Side-chain changes in a nanobody against an SgcJ/EcaC family oxidoreductase

This site on an SgcJ/EcaC family oxidoreductase from Actinomycetota mixes aromatic and aliphatic side chains with polar amides and glycine-rich loops. A binder must cover the greasy surfaces without burying polar groups that have no hydrogen-bond partner. All structures and effects described here were computed, and none was measured.

Target sequence: MDEFIGLFREDAIWTTGGGKPLLGRPAIAEFTAKVLPGAMRDGTVTYEVVHVLFIRPDVAAVKVRQRYLTVDGELTGEGSPMYVMSKENGRWLLTANQNTVVAAD

Starting nanobody: QVQLQESGGGLVQPGGSLRLSCAASGFTSDDYAMRWYRQAPGEEREFVAFIFPAFGTTNYADSVKGRFTISRDNGKNTLYLQMNSLKPEDTAVYFCVATLDIFGPSWGQGTQVTVSS

Predicted starting complex, target first:
């Protein structure tokens, strides 16, 4: 989805939970194209903003709690990413996504 | 995205063993966190075991610790749950689940395990 990829700054970094770096929109788009088709079929993911740390007025680190839910709304896992965002021409963009896998309890 | 199918369930006597398999197809990656859940009739789904293949990290529910072992066959995209010393309370449908970053979970169809004399 071009709209989804447009959320990222052109030179954004996405590091997966397993430590694989996706550098720039082309790499992020290639990875997303392999996964996104059907990604909501068996459930959803929700995002809760836990904390926002403003590094500058136009640069923020955003701590997020991801919850992976079945179609029935049952919890099947969590993630703990950090997103660095920058405000470009009045619009906040994802500039770095660092994901972290949370082991089940 | 990854697609999951469980197999290996069946009827077993108390104290017996079974090995469940979860075959992954479609796009796969060591970045998928993998879990087994189980559900008895009329009950909520219960966490059983966790593995994160990228780091080899595992974790287990207290009720199965020491009896169940989660593992993965590198290069064959198959997740396993070795179940030893089975008890009647282990009777349930067992599901494998995979999660990856910002994407929704992938969920298997389940395989029935029945432990009875």
């Amino acid at each position: 989805m071009d709209e989804f990829i447009g959320l990222f700054r052109e030179d954004a970094i996405w590091t997966t939970g397993g430590g694989k770096p996706l550098l720039g929109r082309p790499a992020i788009a290639e990875f997303t194209a392999k996964v996104l088709p059907g990604a909501m079929r068996d459930g959803t993911v929700t995002y809760e903003v836990v904390h926002v740390l403003f590094i500058r007025p136009d640069v923020a680190a955003v701590k997020v709690r991801q919850r992976y839910l079945t179609v029935d709304g049952e919890l099947t896992g969590e993630g703990s990413p950090m997103y660095v965002m920058s405000k470009e021409n009045g619009r906040w963009l994802l500039t770095a996504n660092q994901n972290t896998v949370v082991a089940a309890d | 995205q990854v697609q999951l199918q469980e197999s290996g369930g069946g009827l077993v006597q108390p104290g017996g063993s079974l090995r469940l398999s979860c075959a992954a197809s479609g796009f796969t990656s060591d970045d998928y966190a993998m879990r087994w859940y189980r559900q008895a009739p009329g009950e909520e789904r219960e966490f059983v075991a966790f593995i994160f293949p990228a780091f080899g990290t595992t974790n287990y529910a207290d009720s199965v610790k020491g009896r169940f072992t989660i593992s993965r066959d590198n290069g064959k995209n198959t997740l396993y749950l070795q179940m030893n010393s089975l008890k009647p309370e282990d009777t349930a449908v067992y599901f494998c689940v995979a999660t990856l970053d910002i994407f929704g979970p992938s969920w298997g169809q389940g395989t029935q395990v029945t432990v009875s004399s």

Residues are numbered sequentially along each chain, without an antibody numbering scheme. Every mutation was made in the binder and judged against the template, meaning the best design up to that point.

Trial 1. Ile102Phe/Gly104Pro/Ser106Gly, all in CDR3, was predicted to benefit binding. Binder Ile102 had touched target Phe4, Trp14 and Tyr47; the larger phenylalanine also reached Phe8, Tyr83, Leu94 and Asn97. Binder position 104 traded a backbone hydrogen bond to target Ala39 for packing on Thr44, while 106 lost a marginal contact. Better filling of an aromatic pocket plausibly helped, although no mutation was tested alone. This variant became the template.

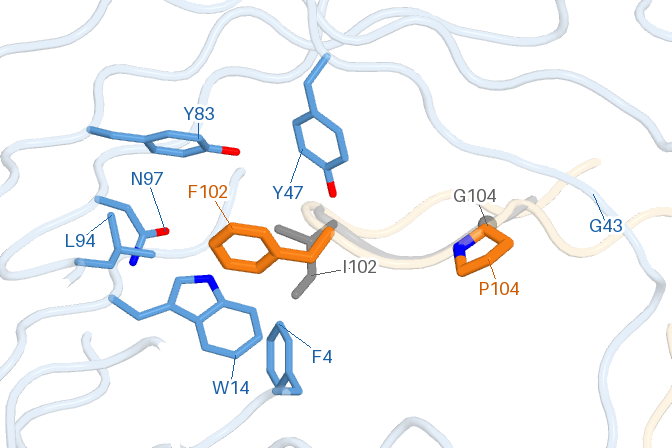
Ile102Phe and Gly104Pro near target Phe4, Trp14, Tyr47 and Tyr83, with old side chains gray, new ones orange and target residues blue. Only one of the repeated predictions is pictured each time, with dashes for its possible hydrogen bonds; only those that persist from model to model count as bonds in the text.

Trial 2. Asp31Phe/Tyr32Arg/Ala33Ile brought a large loss of predicted affinity, and no reliable complex emerged. In the template, these CDR1 residues had supplied, respectively, a salt bridge to target Lys20, a hydrogen bond to the Val35 backbone and packing on Val101. The added bulk may have crowded the loop, but the cause could not be assigned.

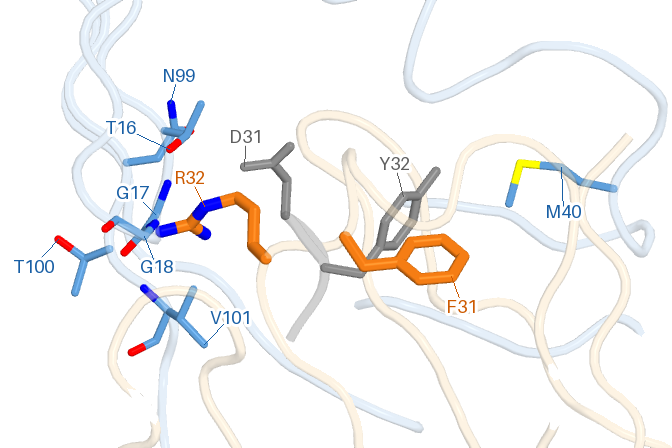
Tyr32Arg and Asp31Phe laid onto the template's pose, near target Thr16, Gly17, Gly18 and Met40.

Trial 3. Under Gly26Glu/Asp31Trp/Ala33Ile, the modelled interface became much weaker. Binder Glu26 found no steady partner. Trp31 gave up the salt bridge to lie against target Phe31, Lys34 and Val35, and Ile33 additionally reached target Gly17. However, binder Phe102 lost target Leu94 and binder Phe103 lost target Phe4, suggesting that a bulkier CDR1 disturbed the seating of CDR3.

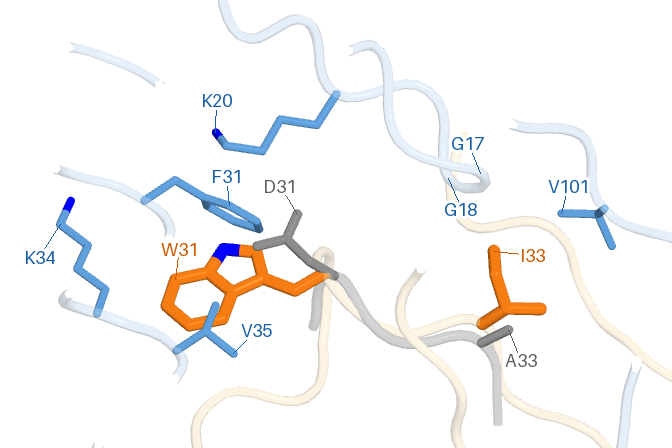
Asp31Trp and Ala33Ile with target Gly17, Phe31, Lys34, Val35 and Val101.

Trial 4. With Asp31Val/Asn59Met/Phe102Thr, contact with the target was expected to weaken sharply. The binding mode became uncertain. Binder Asn59, in CDR2, had only grazed the target, and Val31 could not keep the salt bridge. Putting a small, polar threonine in the aromatic pocket occupied by binder Phe102 seemed the likeliest culprit.

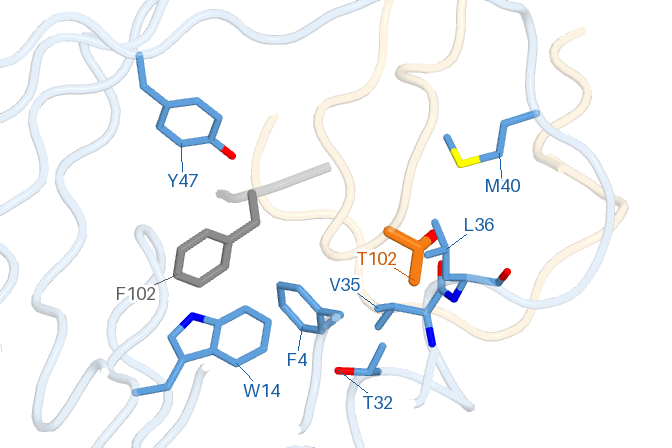
Phe102Thr laid onto the template's pose, near target Phe4, Trp14 and Tyr47.

Trial 5. Engineered into the template, Tyr32Trp left predicted binding about the same. The binder's tyrosine had hydrogen-bonded to the backbone of target Val35, whereas tryptophan merely brushed Val35 and Pro37. That bond therefore appeared dispensable, as did the salt bridge from binder Arg45 to target Glu74, which also disappeared. The template was retained.

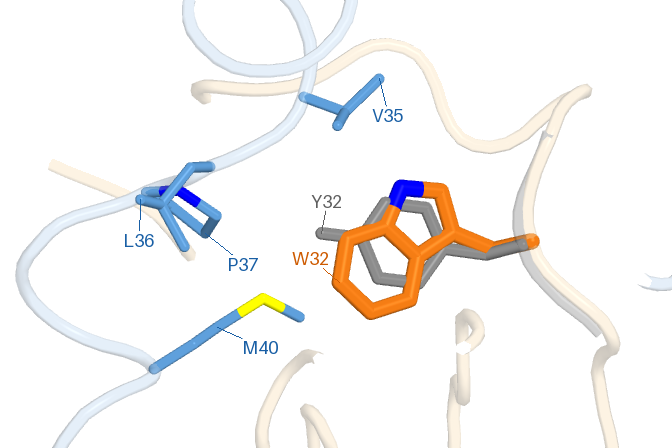
Tyr32Trp beside target Val35, Leu36 and Pro37.

Trial 6. The Asp31Ser/Phe50Met/Val97Thr variant was predicted to bind better. In CDR2, flexible Met50 kept the old ring's contacts with target Val101 and Ala103 and added Val102. In CDR3, Thr97, shaped like valine but bearing a hydroxyl, still packed on target Thr76 and now hydrogen-bonded to its backbone. Binder Arg35 gained a bond to the target Glu78 backbone. These gains may have outweighed the salt bridge lost at binder position 31, and all three mutations were carried forward.

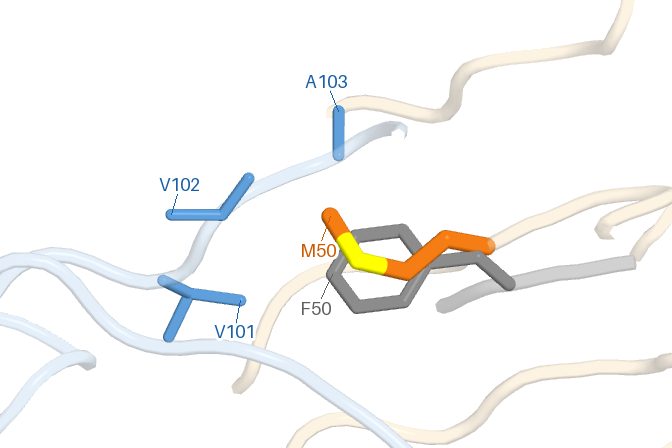
Phe50Met against target Val101, Val102 and Ala103.

Trial 7. Applied to this binder, Pro53Thr was predicted to be highly detrimental. The CDR2 proline had rested on target Gly18 and Val101, and with threonine no dependable pose was found. A change in loop shape was possible, but these modest contacts did not explain so large an effect.

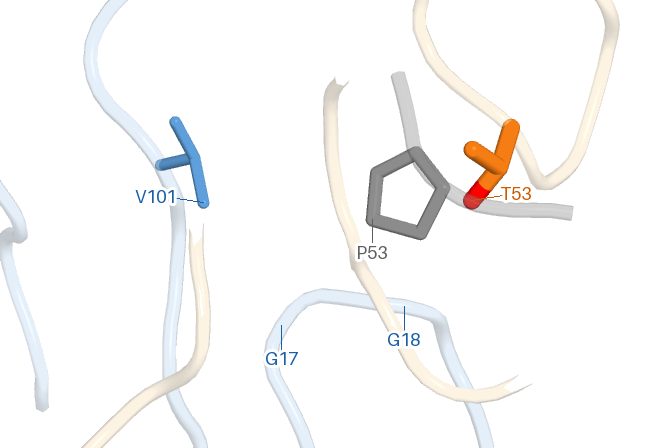
Pro53Thr near target Gly17, Gly18 and Val101.

Trial 8. Phe102Arg/Phe103Tyr/Pro104Ala caused a steep fall in predicted affinity, leaving the complex poorly defined. Binder Pro104 had made little contact, but Phe102 had filled the aromatic pocket and Phe103 had packed on target Phe4, Trp14, Thr32, Val35 and Leu36. Burying a charge and a hydroxyl in such nonpolar surroundings was probably costly.

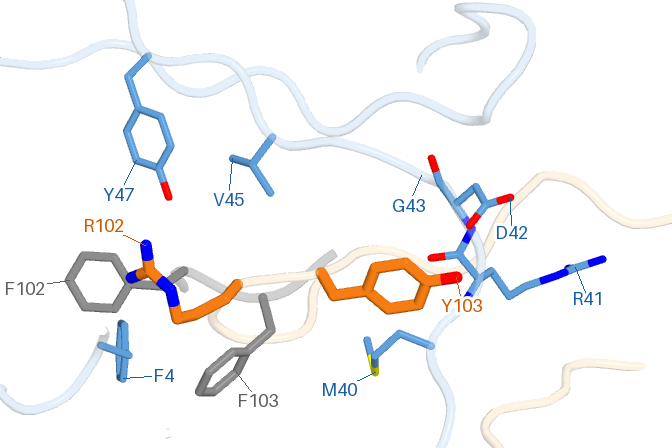
Phe102Arg and Phe103Tyr laid onto the template's pose, near target Phe4, Met40 and Tyr47.

Trial 9. Under Tyr32Asp/Thr97Asn/Pro105Tyr, the computed interface became far weaker, with no trustworthy pose. Binder Tyr32 and Thr97 had bonded to the target backbone, and Pro105 had lain against target Gly43 and Tyr68. Replacing that compact proline with a large ring may have distorted CDR3, though either other mutation could have contributed.

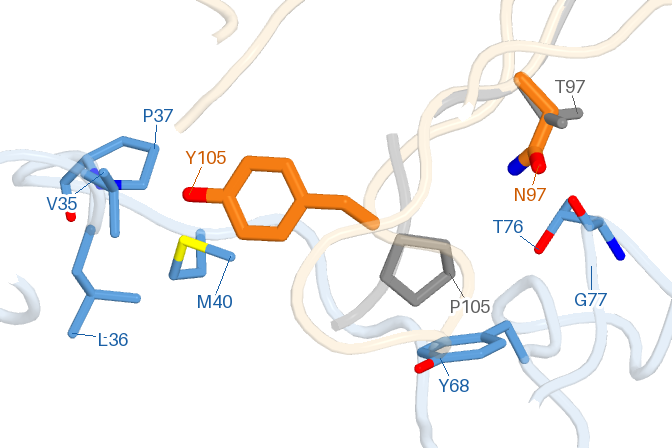
Pro105Tyr and Thr97Asn laid onto the template's pose, near target Met40, Tyr68 and Thr76.

Trial 10. With Tyr32Arg/Arg35Pro/Phe103Leu, binding was expected to weaken greatly, and the binder could not be placed with confidence. Binder Arg35 had donated hydrogen bonds to the backbone of target Glu78 and Val102, which proline cannot do. Leucine also offered less surface than the ring at binder position 103. Either loss could have mattered, as could replacing Tyr32.

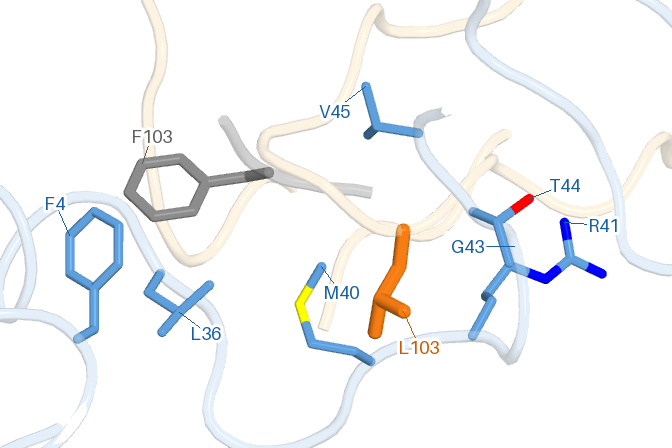
Phe103Leu laid onto the template's pose, near target Phe4, Leu36 and Met40.

Trial 11. Met50Phe/Pro53Val/Thr97Val loosened predicted binding. Restoring the starting residues at binder positions 50 and 97 removed the packing on target Val102 and the hydrogen bond to Thr76, while Val53 made no lasting contact. Binder Arg35 also lost its bond to target Glu78. This supported the value of Met50 and Thr97, although Pro53Val clouded the comparison.

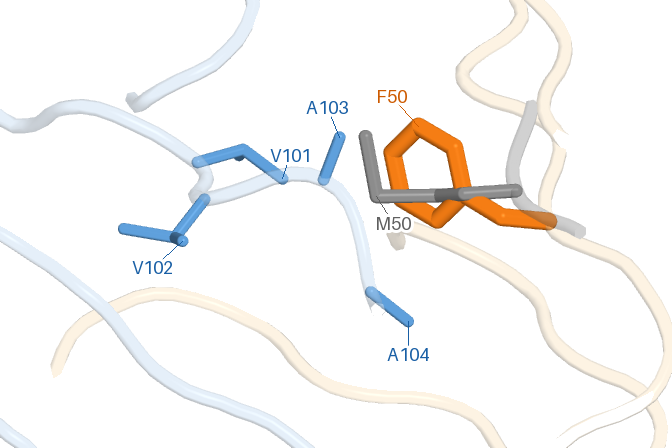
Met50Phe beside target Val101, Val102, Ala103 and Ala104.

Trial 12. The Arg35Ile/Phe52Leu/Asp101Tyr variant was predicted to bind far worse. It yielded no credible complex. In CDR3, Asp101 had hydrogen-bonded to target Trp14, Asn99 and the Gly17 backbone, a network that bulky tyrosine was unlikely to reproduce. Isoleucine could not replace the hydrogen bonds of binder Arg35, while Phe52 had only packed on target Val101.

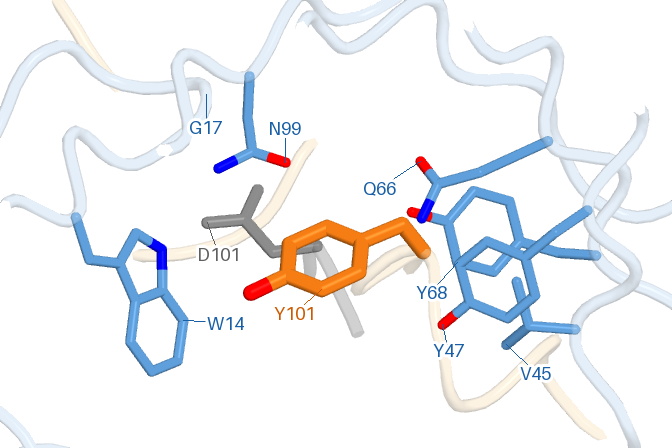
Asp101Tyr laid onto the template's pose, near target Trp14, Gly17 and Asn99.

Trial 13. Tyr32Trp, now applied to the template from trial 6, was predicted to be beneficial. Again tryptophan gave up the bond to target Val35 and only skimmed Val35 and Pro37. Elsewhere, binder Val2 gained a backbone hydrogen bond with target Ala39, and binder Phe102 lost touch with Tyr47. The contacts did not clearly explain the difference from trial 5, which may reflect the changed background. Trp32 was kept.

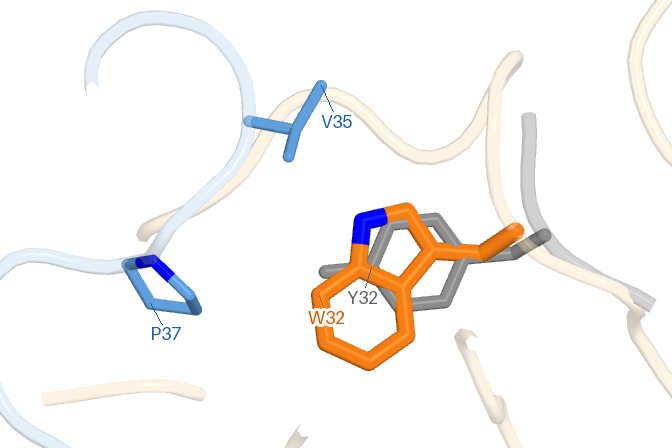
Tyr32Trp next to target Val35 and Pro37.

Trial 14. Gly26Thr/Thr99Asp/Phe102Leu produced a large drop in predicted affinity and no convincing pose. Binder Gly26 had hardly met the target. Aspartate introduced a charge where binder Thr99 had packed on target Tyr68, and leucine probably filled the aromatic pocket less well than Phe102, so hydrophobicity alone may not suffice there.

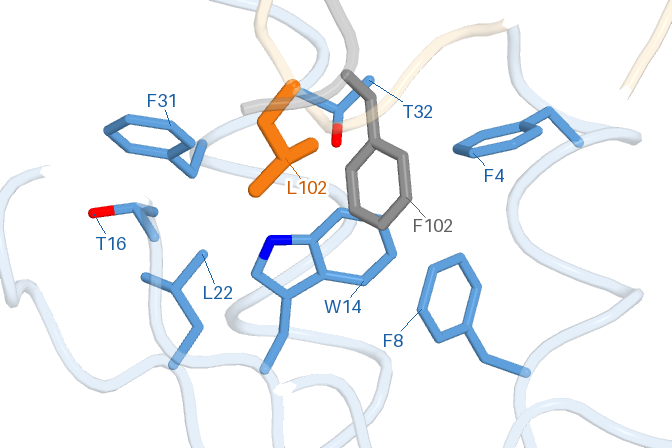
Phe102Leu near target Phe4, Phe8 and Trp14.

Trial 15. Under Pro53Leu/Leu100Val/Phe103Ile, the modelled interface became much weaker, and its geometry was unreliable. Binder Pro53 had touched target Gly18, while Leu100 and Phe103 had covered the helix bearing target Phe31, Thr32 and Val35. Shrinking both CDR3 side chains may have left gaps there, though the CDR2 change could also have been responsible.

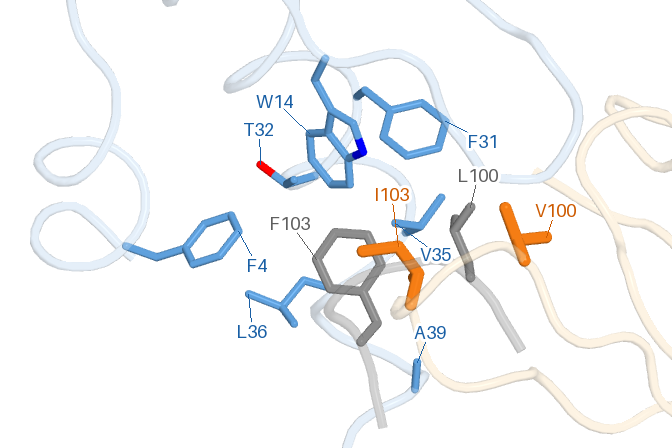
Phe103Ile and Leu100Val near target Trp14, Phe31, Thr32 and Val35.

Trial 16. With Phe103Tyr alone, binding was expected to weaken severely. Tyrosine kept the ring's contacts, added target Phe31 and hydrogen-bonded to Thr32. However, binder Pro104 lost target Met40, and binder Trp107 lost its backbone bond to Arg41. The hydroxyl may have shifted the loop, or cost more to strip of water than its new bond repaid.

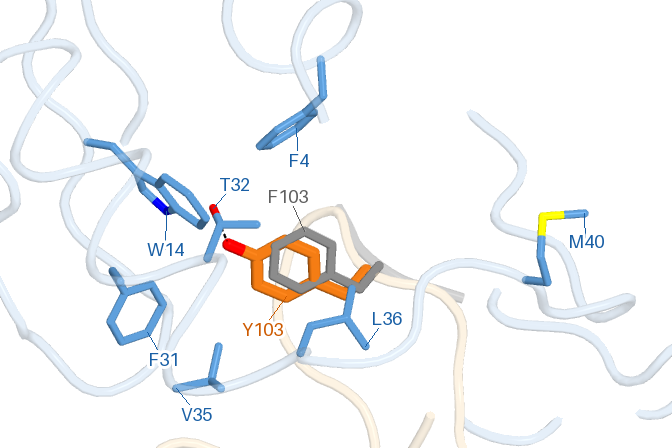
Phe103Tyr among target Phe4, Trp14, Phe31, Thr32 and Leu36.

Trial 17. Engineered into CDR1, Ser29Phe loosened predicted binding. Neither residue made steady contact with the target. Farther away, binder Asn59 gained a backbone bond to target Ala104 and binder Phe47 lost Ala103, which offered no clear explanation.

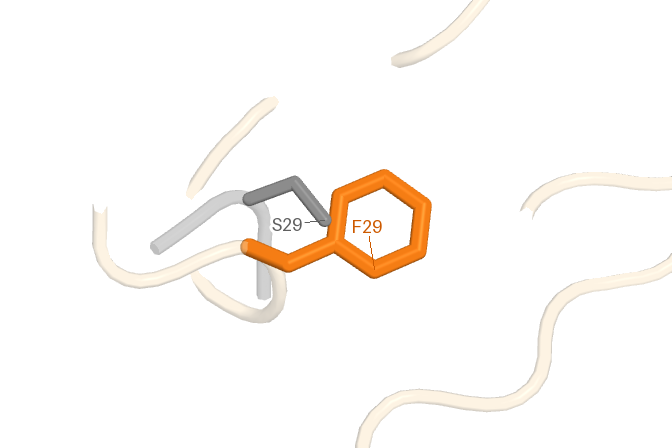
Ser29Phe, with no target residue close enough to be drawn.

Trial 18. The Phe52Thr/Pro53Ser/Phe55Gly variant was predicted to bind better. Binder position 52 lost its packing on target Val101, Ser53 only grazed Gly18, and position 55 remained out of contact. With no contact gained, one possible reading was that a trimmer CDR2 let the rest of the binder settle. Proline was evidently not required at 53 in this setting. The variant became the template.

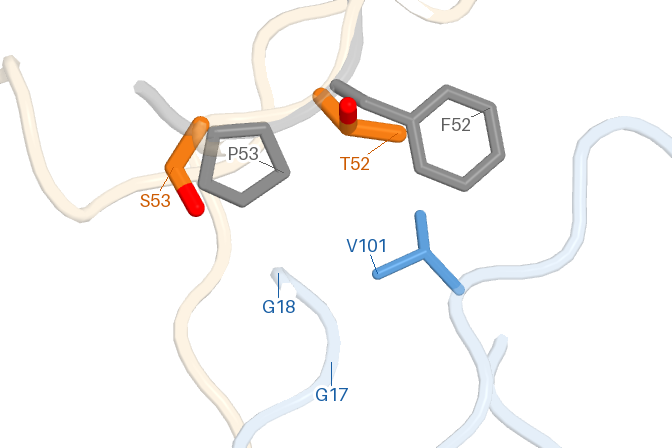
Phe52Thr and Pro53Ser near target Gly17, Gly18 and Val101.

Trial 19. Applied to this binder, Phe27Trp/Asn59Ser/Asp101Tyr was predicted to be strongly detrimental, and no well-defined complex formed. Binder Phe27 and Asn59 had simply packed on target Pro37 and Ala103. As in trial 12, disrupting the hydrogen bonds of binder Asp101 was the most plausible cause, though it was never isolated.

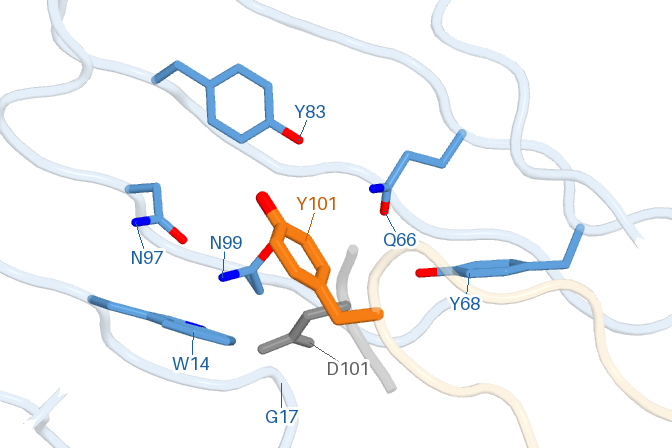
Asp101Tyr laid onto the template's pose, near target Trp14, Gly17 and Asn99.

The best design came from trial 18 and combined the mutations of trials 1, 6, 13 and 18. Its interface was modelled with confidence, and its predicted binding was far better than that of the starting nanobody.

Final nanobody: QVQLQESGGGLVQPGGSLRLSCAASGFTSDSWAMRWYRQAPGEEREFVAMITSAGGTTNYADSVKGRFTISRDNGKNTLYLQMNSLKPEDTAVYFCTATLDFFPPGWGQGTQVTVSS

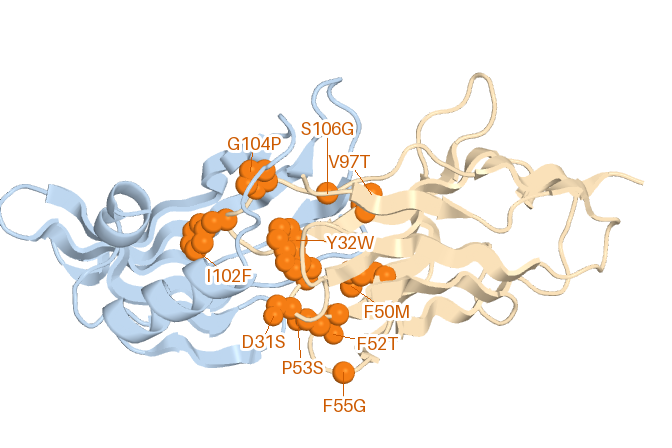
The whole final complex, with the target pale blue, the binder pale orange and the side chains that differ from the start as orange spheres.

For this target, the predictions favor an interface centered on CDR3. Binder Asp101 supplies a compact hydrogen-bond acceptor for target Trp14 and Asn99. Phenylalanines at binder positions 102 and 103 suit the largely nonpolar surfaces around target Phe4 and Trp14, with Leu100 covering the adjoining helix. Around this core, the favored binder has Arg35 and Thr97 bonding to the target backbone, flexible Met50 against target residues 101 to 103, tryptophan at 32, and small residues at 52, 53 and 55.

The predictions disfavor a hydroxyl on the ring at binder position 103, phenylalanine at 29, and threonine at 53 in the original CDR2. Less certainly, because these came only in combinations, they argue against smaller or charged residues at 102, aliphatic ones at 103, replacing Asp101 or Arg35, and added bulk at 31 and 33. They favor a close fit at the core over simply adding contacts.